# Tuning a minibinder against a Microvirga DUF5655 protein

The target is a DUF5655 domain-containing protein from Microvirga.

Target sequence: MPQSRRNRREILHGPDICRDQIEQKIIRAYVQLAVAQDCNDGFRIVMLARFGGLEVRLTKTPQAGAPPSLPSYWLEIYSRKSGSTIDRFECLEFDEGELAAAVEFVCRAKQRHQALN

Starting binder sequence: SSAFERFLEKVADYQSEEDLEMLRKLYEKFRKKGRKFGSAEAAEREFRELLRENGGNPSLEDVARLIIRLTR

This is the structural model for those sequences.
Amino acid sequence: MPQSRRNRREILHGPDICRDQIEQKIIRAYVQLAVAQDCNDGFRIVMLARFGGLEVRLTKTPQAGAPPSLPSYWLEIYSRKSGSTIDRFECLEFDEGELAAAVEFVCRAKQRHQALN
Amino acid sequence: SSAFERFLEKVADYQSEEDLEMLRKLYEKFRKKGRKFGSAEAAEREFRELLRENGGNPSLEDVARLIIRLTR
């Protein structure tokens, strides 16, 4: 089990809710960006999680002025240490399959952080 | 669609007006991309299961997740 040291923050002895918490954070960020009033003032970014020196960001492409080849949304793993994005995951439709893949993407970032500590 | 509206009527007792408006806007984005909502009966069954899992207090994220799954 990835959380073999007991639960990480669990006080209630529930099932492994880390993946569920990551999914909820992704959905919250997505809803915030999806329902925001559209305006032509550039990209909108929400930081949805932080794992030590790594930040997980969801970015929405502006409706106007953006190259048509850009995805509607993408996730980035930003390293504060290197000052650069170290991984990206592109989302176009944000359907159930893409949501599941997005969760796995963020879980990989969490695992990378745990391996560095 | 009328199925989504019937679904929202069941959700309304458990979400704020602000959150209901966010859920409606989310569905409208999916609808504009050509995605279809499932049956109101299937959605209600799924929502009742969600209520049991969350002790009658589902979050906005829980309902949004359900909409993502039900809108294909």

Every structure and binding effect described here comes from computation, and none has been measured.

## 1. E61K

The first variant makes the replacement E61K in the binder's fourth helix. The original glutamate rests against the target's Q24, I27 and R28 and forms a salt bridge with R28. Swap in E61K and the binder is predicted to end up far weaker.

The variant cannot be placed on the target with confidence, so its contacts are unknown. The likely trouble is charge reversal, which turns an attraction to R28 into a repulsion. The starting design remains the current lead.

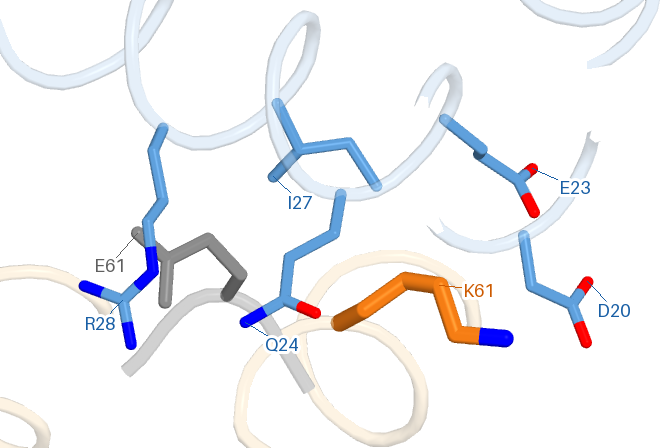
E61K beside target D20, E23, Q24, I27 and R28, with the old side chain gray, the new one orange and the target's residues blue. The close-ups each come from a single predicted structure, whose polar contacts are dashed; only those that persist from model to model count as bonds in the text.

## 2. R69N

Further along the same helix, binder R69 lies against target E96. Predicted binding after R69N is sharply reduced.

The asparagine still touches E96, but the binder's neighboring R65 loses its salt bridge to that glutamate. A short, neutral side chain probably complements this acidic spot less well than a long, positive one. The replacement is dropped.

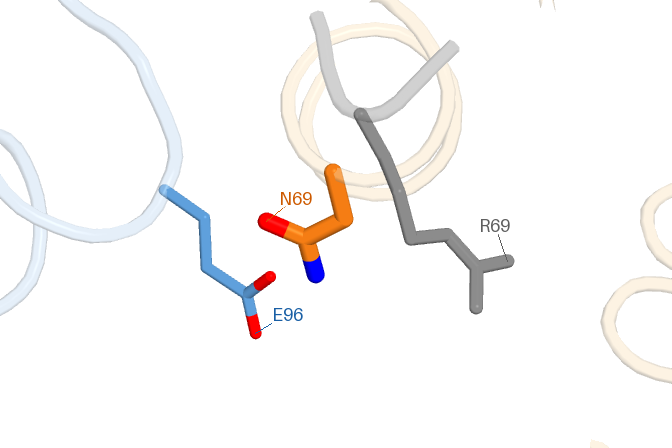
R69N with target E96.

## 3. L26I/R35H

Binder L26, in the second helix, touches target Y30. Binder R35, in a loop, hydrogen bonds to the backbone of target E93 and lies against D95. Variant L26I/R35H behaves, in the model, as a severely compromised binder.

No reliable complex emerges, and the two replacements cannot be judged separately. Isoleucine branches closer to the backbone than leucine, while histidine is shorter than arginine and mostly uncharged, so either could disturb the fit. Neither is kept.

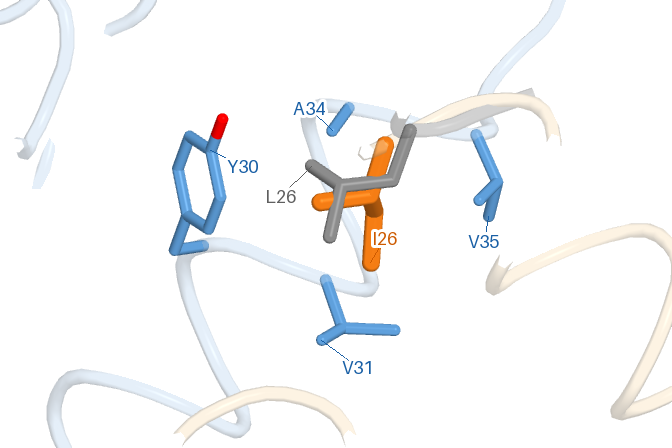
L26I with target Y30, V31, A34 and V35.

## 4. A64L

Binder A64, in the fourth helix, only grazes the target's I27 and V31. In silico, the A64L variant's affinity declines steeply relative to the current lead.

The leucine does pack against I27 and V31, and binder M22 also reaches V31. However, binder E61 slips off I27, D62 loses its hydrogen bond to target Q24, and R65 loses its salt bridge to target E96. The larger side chain seems to act as a wedge, gaining local contact while displacing its neighbors. Alanine stays.

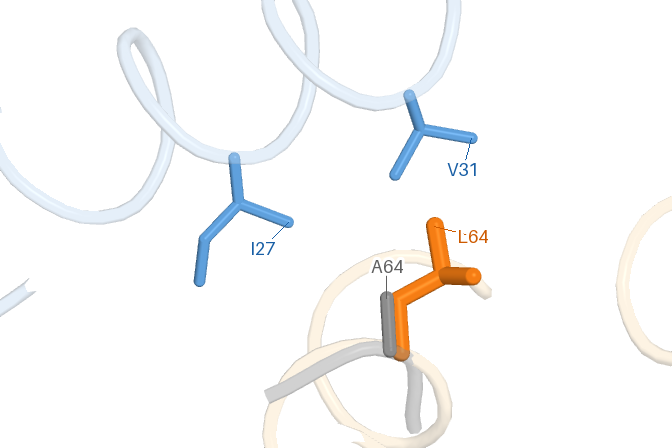
A64L with target I27 and V31.

## 5. R35K

R35K keeps the positive charge of the binder's loop arginine, which hydrogen bonds to the target's E93 backbone and rests on D95. With this replacement, predicted affinity falls a long way.

The lysine hardly reaches either residue. Charge alone is evidently not enough here, and the contact probably depends on arginine's longer reach and its flat guanidinium group, a versatile hydrogen bond donor. R35 is retained.

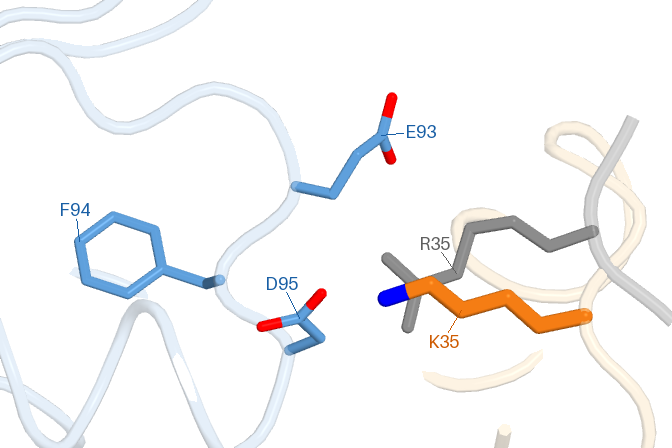
R35K with target E93, F94 and D95.

## 6. R65M

Binder R65, in the fourth helix, packs against target E23 and I27 and forms salt bridges with E23 and E96. Swap in R65M and the modelled binder ends up much weaker.

Methionine makes nonpolar contact with target I27 and L99 but cannot pair with the glutamates. Binder R35 also loses its hydrogen bond to the target's E93 backbone. The position appears to need a positive tip as well as a greasy stem, and the starting design is still the current lead.

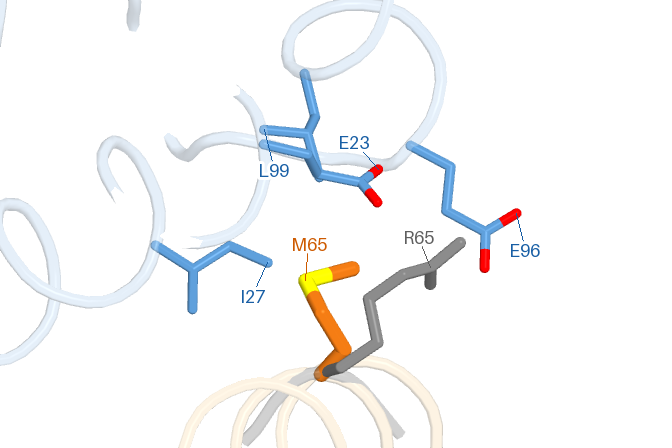
R65M with target E23, I27, E96 and L99.

## 7. F30L/S59T

Binder F30, in the second helix, packs against target Y30, while binder S59, in a loop, just brushes target Q24. Predicted binding after F30L/S59T is reduced.

The leucine makes only glancing contact with Y30, and the threonine stays as marginal to Q24 as the serine was. Thinner packing at Y30 is one visible difference, but this variant cannot show which replacement is responsible, or whether it takes both. The pair is set aside.

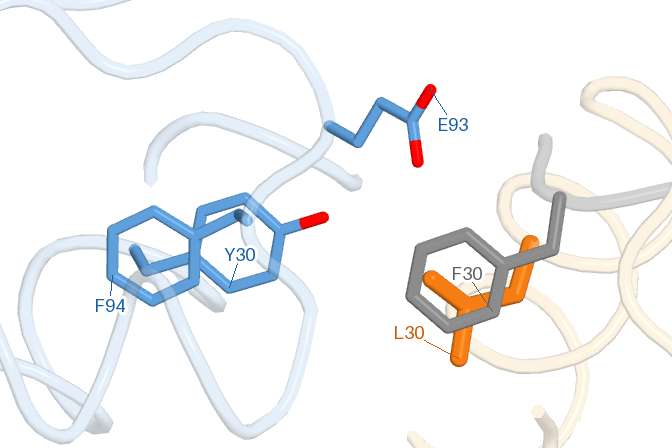
F30L with target Y30, E93 and F94.

## 8. L26F/K29H

Both replacements lie in the binder's second helix. L26 touches target Y30, and K29 forms a salt bridge with target D38 while sitting close to the like charge of target K60. Variant L26F/K29H behaves as an improved binder in the prediction.

F26 spreads across the target's Y30, V31 and A34. H29 gives up the salt bridge, but hydrogen bonds to Y30 and packs against Y30, A34 and Y73. The rings plausibly cover this largely nonpolar patch better, and removing the lysine may ease repulsion from K60. The credit belongs to the pair, which is carried forward as the current lead.

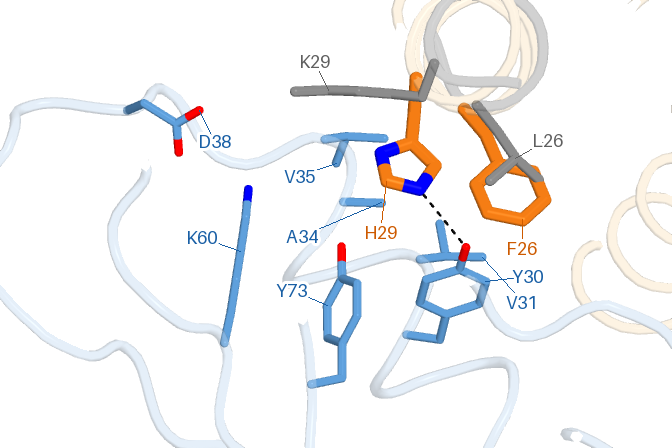
L26F/K29H with target Y30, V31, A34, V35, D38, K60 and Y73.

## 9. F26L/R69Y

In the current lead, binder F26 covers target Y30, V31 and A34, and binder R69 both touches target E96 and forms a salt bridge with it. In silico, the F26L/R69Y variant's affinity drops far below that of the current lead.

Leucine holds on to Y30 alone, and binder H29 no longer packs against target Y30 or Y73. Tyrosine lies against E96 but has no charge to pair with it. Both sites lose interactions, so either or both could account for the decline, and neither replacement is kept.

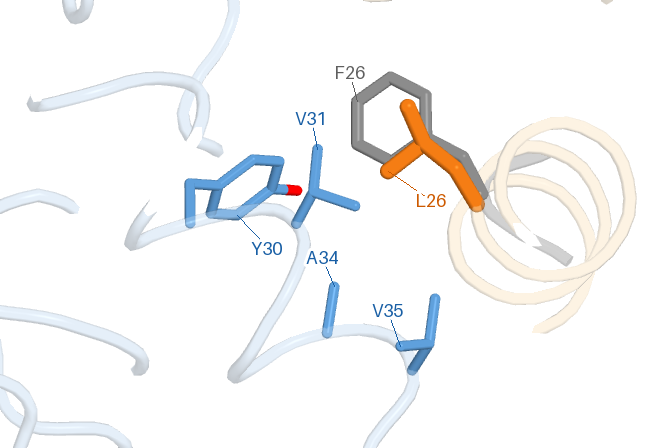
F26L with target Y30, V31, A34 and V35.

## 10. R65M

R65M is now made on the L26F/K29H background, where binder R65 touches target E23, I27 and L99 and forms a salt bridge with E23. The binder's computed affinity falls.

Methionine keeps the I27 and L99 contacts and loses E23. Elsewhere, binder K33 gains packing and a salt bridge with target E93, while binder H29 stops packing against target Y30. The new salt bridge may explain why the penalty is milder than before, but the missing charge at position 65 again seems costly. Arginine stays.

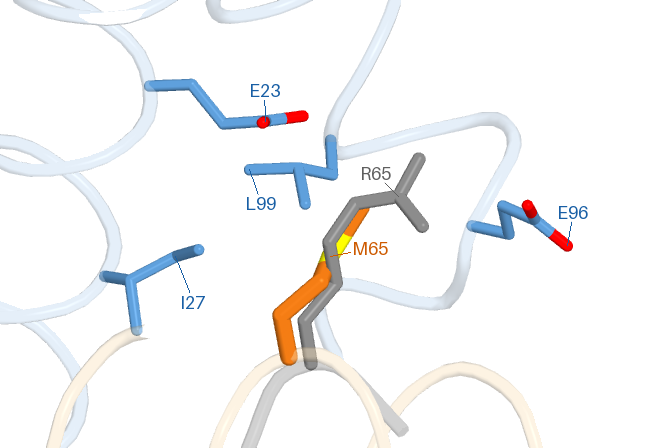
R65M with target E23, I27, E96 and L99.

## 11. E9R

Binder E9 sits in the first helix and has no lasting contact with the target. Swap in E9R and the design is expected to bind much like the current lead.

The arginine makes no lasting contact either. Charge reversal is probably tolerated here because the side chain has no partner on the target. The current lead is unchanged.

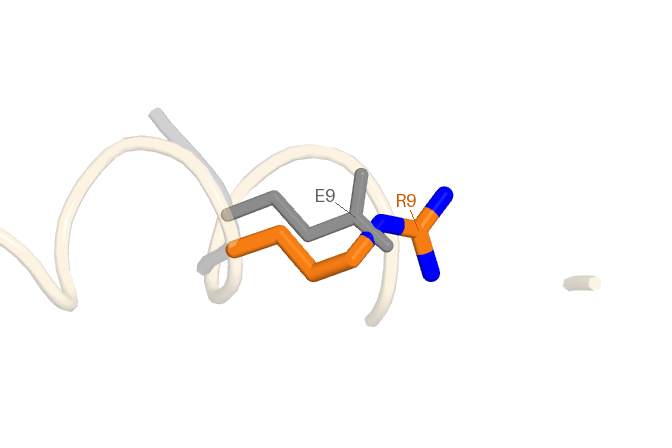
E9R, with no target residue close enough to be drawn.

## 12. E9R/S59T

This variant combines E9R, away from the interface, with S59T. In the current lead, binder S59 hydrogen bonds to target Q24. Predicted binding after E9R/S59T is essentially unchanged.

R9 remains out of contact, and T59 only skims Q24. Since E9R alone made little difference, the serine's hydrogen bond appears dispensable on this background. Neither replacement is adopted.

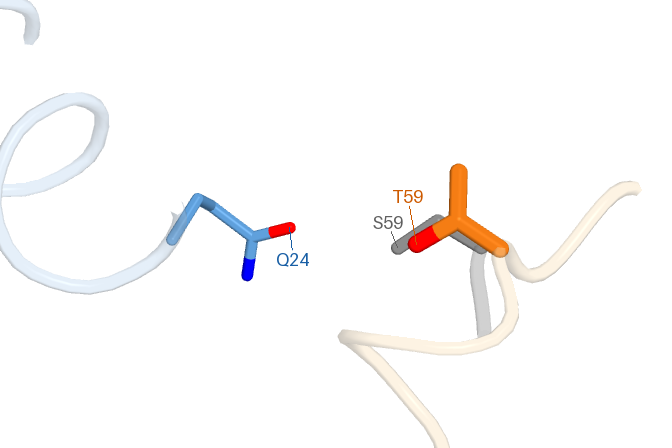
S59T with target Q24.

## 13. R31E

Binder R31 belongs to the second helix but does not consistently touch the target. Variant R31E behaves, by prediction, as a binder equivalent to the current lead.

The glutamate also stays clear of the target. Even on a helix that forms part of the interface, a position without contacts can apparently take either charge. The current lead keeps R31.

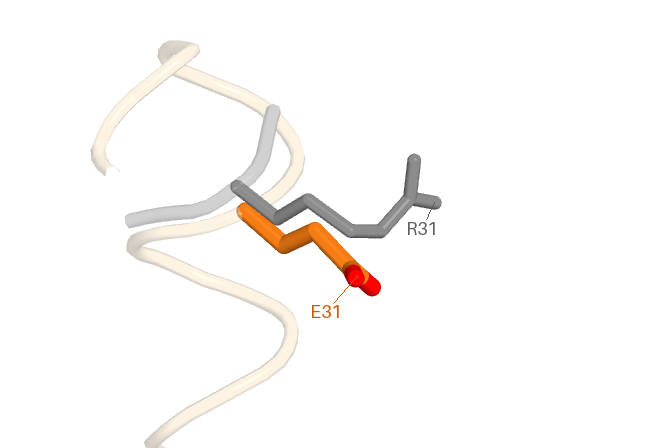
R31E, with no target residue near enough to show.

## 14. H29L/I68F

Binder H29 hydrogen bonds to target Y30 and packs against Y30, A34 and Y73. Binder I68, in the fourth helix, touches target Y30 and D95. In silico, the H29L/I68F variant's affinity declines drastically relative to the current lead.

The binding arrangement is too uncertain to read contacts from. Leucine cannot make histidine's side-chain hydrogen bonds, and phenylalanine may be too bulky for position 68, but these possibilities cannot be separated. Both replacements are discarded.

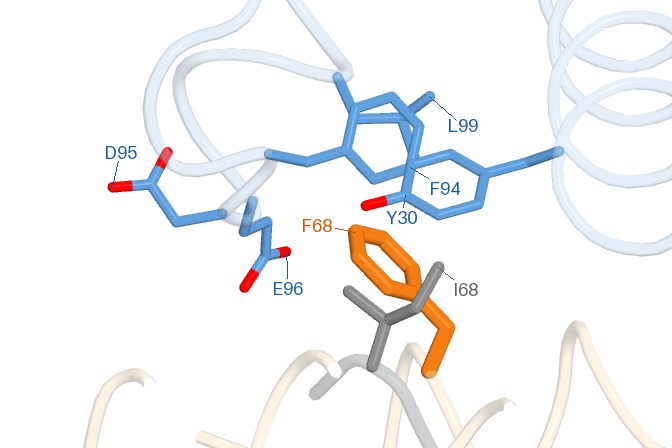
I68F with target Y30, F94, D95, E96 and L99.

## 15. R65K

R65K alters the binder arginine that lies against target E23, I27 and L99 and pairs with the charge of E23. Modelled affinity for the target holds steady.

Lysine keeps the salt bridge and the packing on E23 and I27, though the L99 contact goes, as does binder H29's packing on target Y30. Set beside the methionine variants, this suggests that position 65 mainly needs a long, positive side chain. Unlike position 35, it accepts lysine. With no gain, R65 remains.

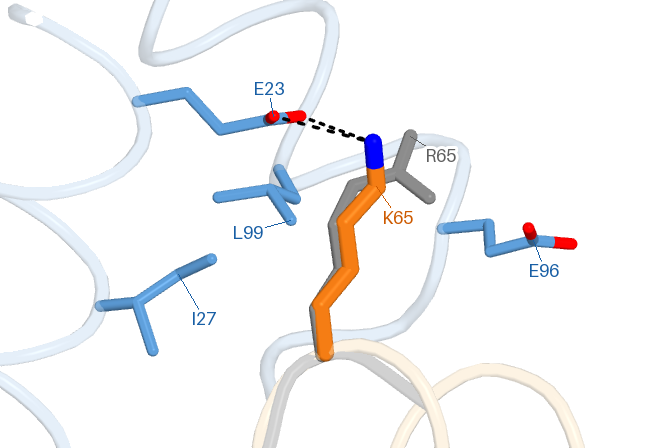
R65K with target E23, I27, E96 and L99.

## 16. F30L

F30L is now made alone on the current lead, where binder F30 packs against target Y30. Swap it in and the binder is predicted to end up stronger.

The leucine scarcely touches Y30, and the gains appear nearby. Binder H29 gives up its packing and hydrogen bond with Y30 and hydrogen bonds to target Y73, while binder K33 gains a hydrogen bond to target S72. The smaller side chain may let the second helix settle differently.

F30L/S59T was predicted to weaken the starting design, whereas S59T looked harmless once L26F/K29H was present. The benefit of leucine may therefore depend on having F26 and H29 beside it. L26F/K29H/F30L becomes the current lead.

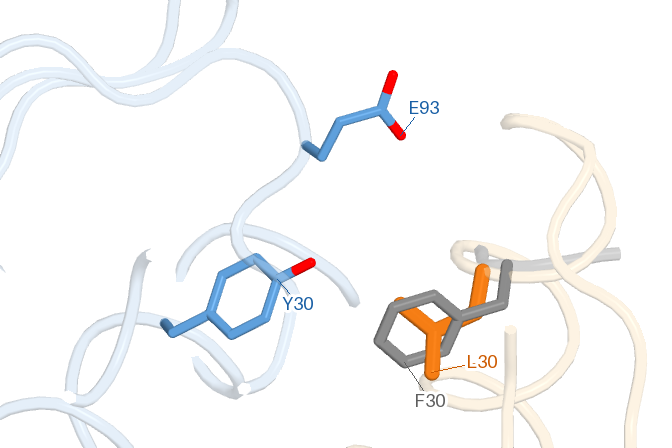
F30L with target Y30 and E93.

## 17. F26L/H29V

Binder F26 covers target Y30, V31 and A34, while binder H29 touches A34 and hydrogen bonds to target Y73. Predicted binding after F26L/H29V is greatly reduced.

Leucine merely brushes the target's Y30, V31 and V35. Valine keeps the A34 contact but cannot hydrogen bond to Y73, and binder K33 loses its bond to target S72. Shrinking both side chains probably leaves this patch poorly covered, although their separate shares are unknown. F26 and H29 stay.

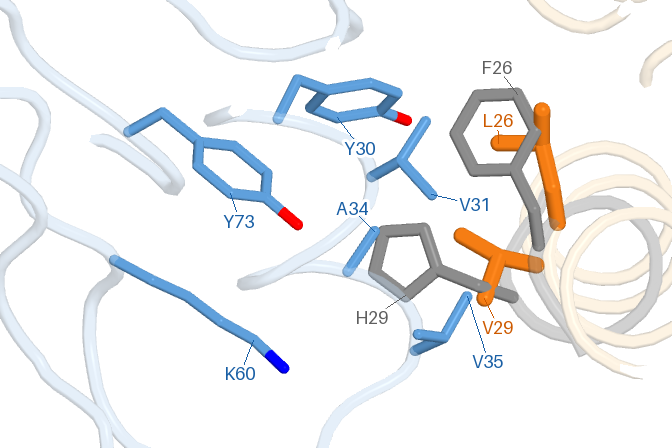
F26L/H29V with target Y30, V31, A34, V35, K60 and Y73.

## 18. R48E

Binder R48, in the third helix, makes no persistent contact with the target. Variant R48E behaves in the model about as well as the current lead.

The glutamate is likewise out of contact, which probably explains why reversing the charge matters so little. It is not carried forward.

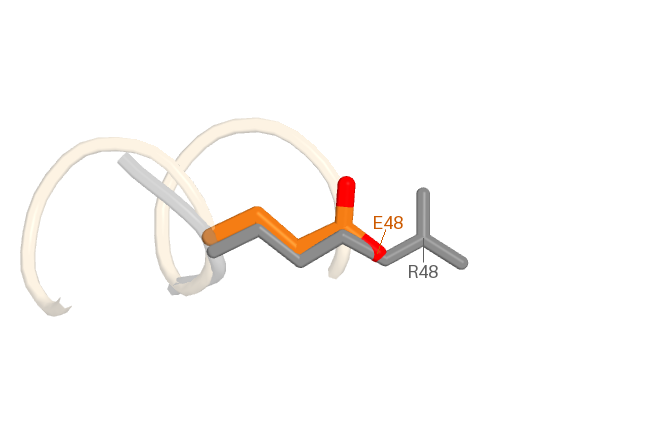
R48E, with no target residue in drawing range.

## What this target wants from a binder

The best design overall carries L26F/K29H/F30L. It is predicted to bind far better than the starting design, and its interface is modelled with confidence.

Final binder sequence: SSAFERFLEKVADYQSEEDLEMLRKFYEHLRKKGRKFGSAEAAEREFRELLRENGGNPSLEDVARLIIRLTR

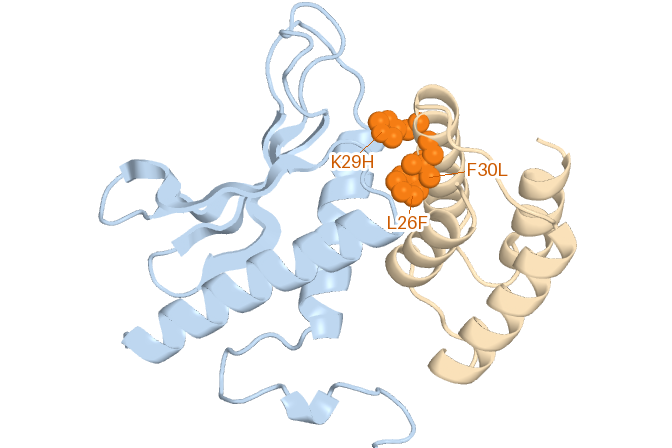
The whole final complex, with the target pale blue, the binder pale orange and the side chains that differ from the start as orange spheres.

Along the binder's second helix, the predictions favor an aromatic F26 over the target's Y30, V31 and A34, together with H29, which can both pack on A34 and hydrogen bond to Y73. These two were only changed alongside other replacements, so their individual worth is uncertain. With them in place, leucine is preferred to phenylalanine at binder position 30. Binder K25 against target V35 and binder K33 bonded to target S72 round out this side, though neither was varied. In the following loop, position 35 favors arginine for reaching the target's E93 backbone and D95.

Along the fourth helix, the predictions favor complementary charges: binder E61 opposite target R28, arginine or lysine at 65 near target E23, and arginine at 69 beside target E96. Position 64, facing target I27 and V31, does better with alanine than with leucine. Binder D62 hydrogen bonds to target Q24 and binder I68 packs on target Y30 and D95, but neither was tested alone.

The changes to avoid are reversing the charge at binder position 61, removing it at 65 or 69, shortening R35, crowding position 64, and trading the F26/H29 pair for smaller aliphatic residues. Charge reversals at positions 9, 31 and 48, away from the target, are predicted to make little difference.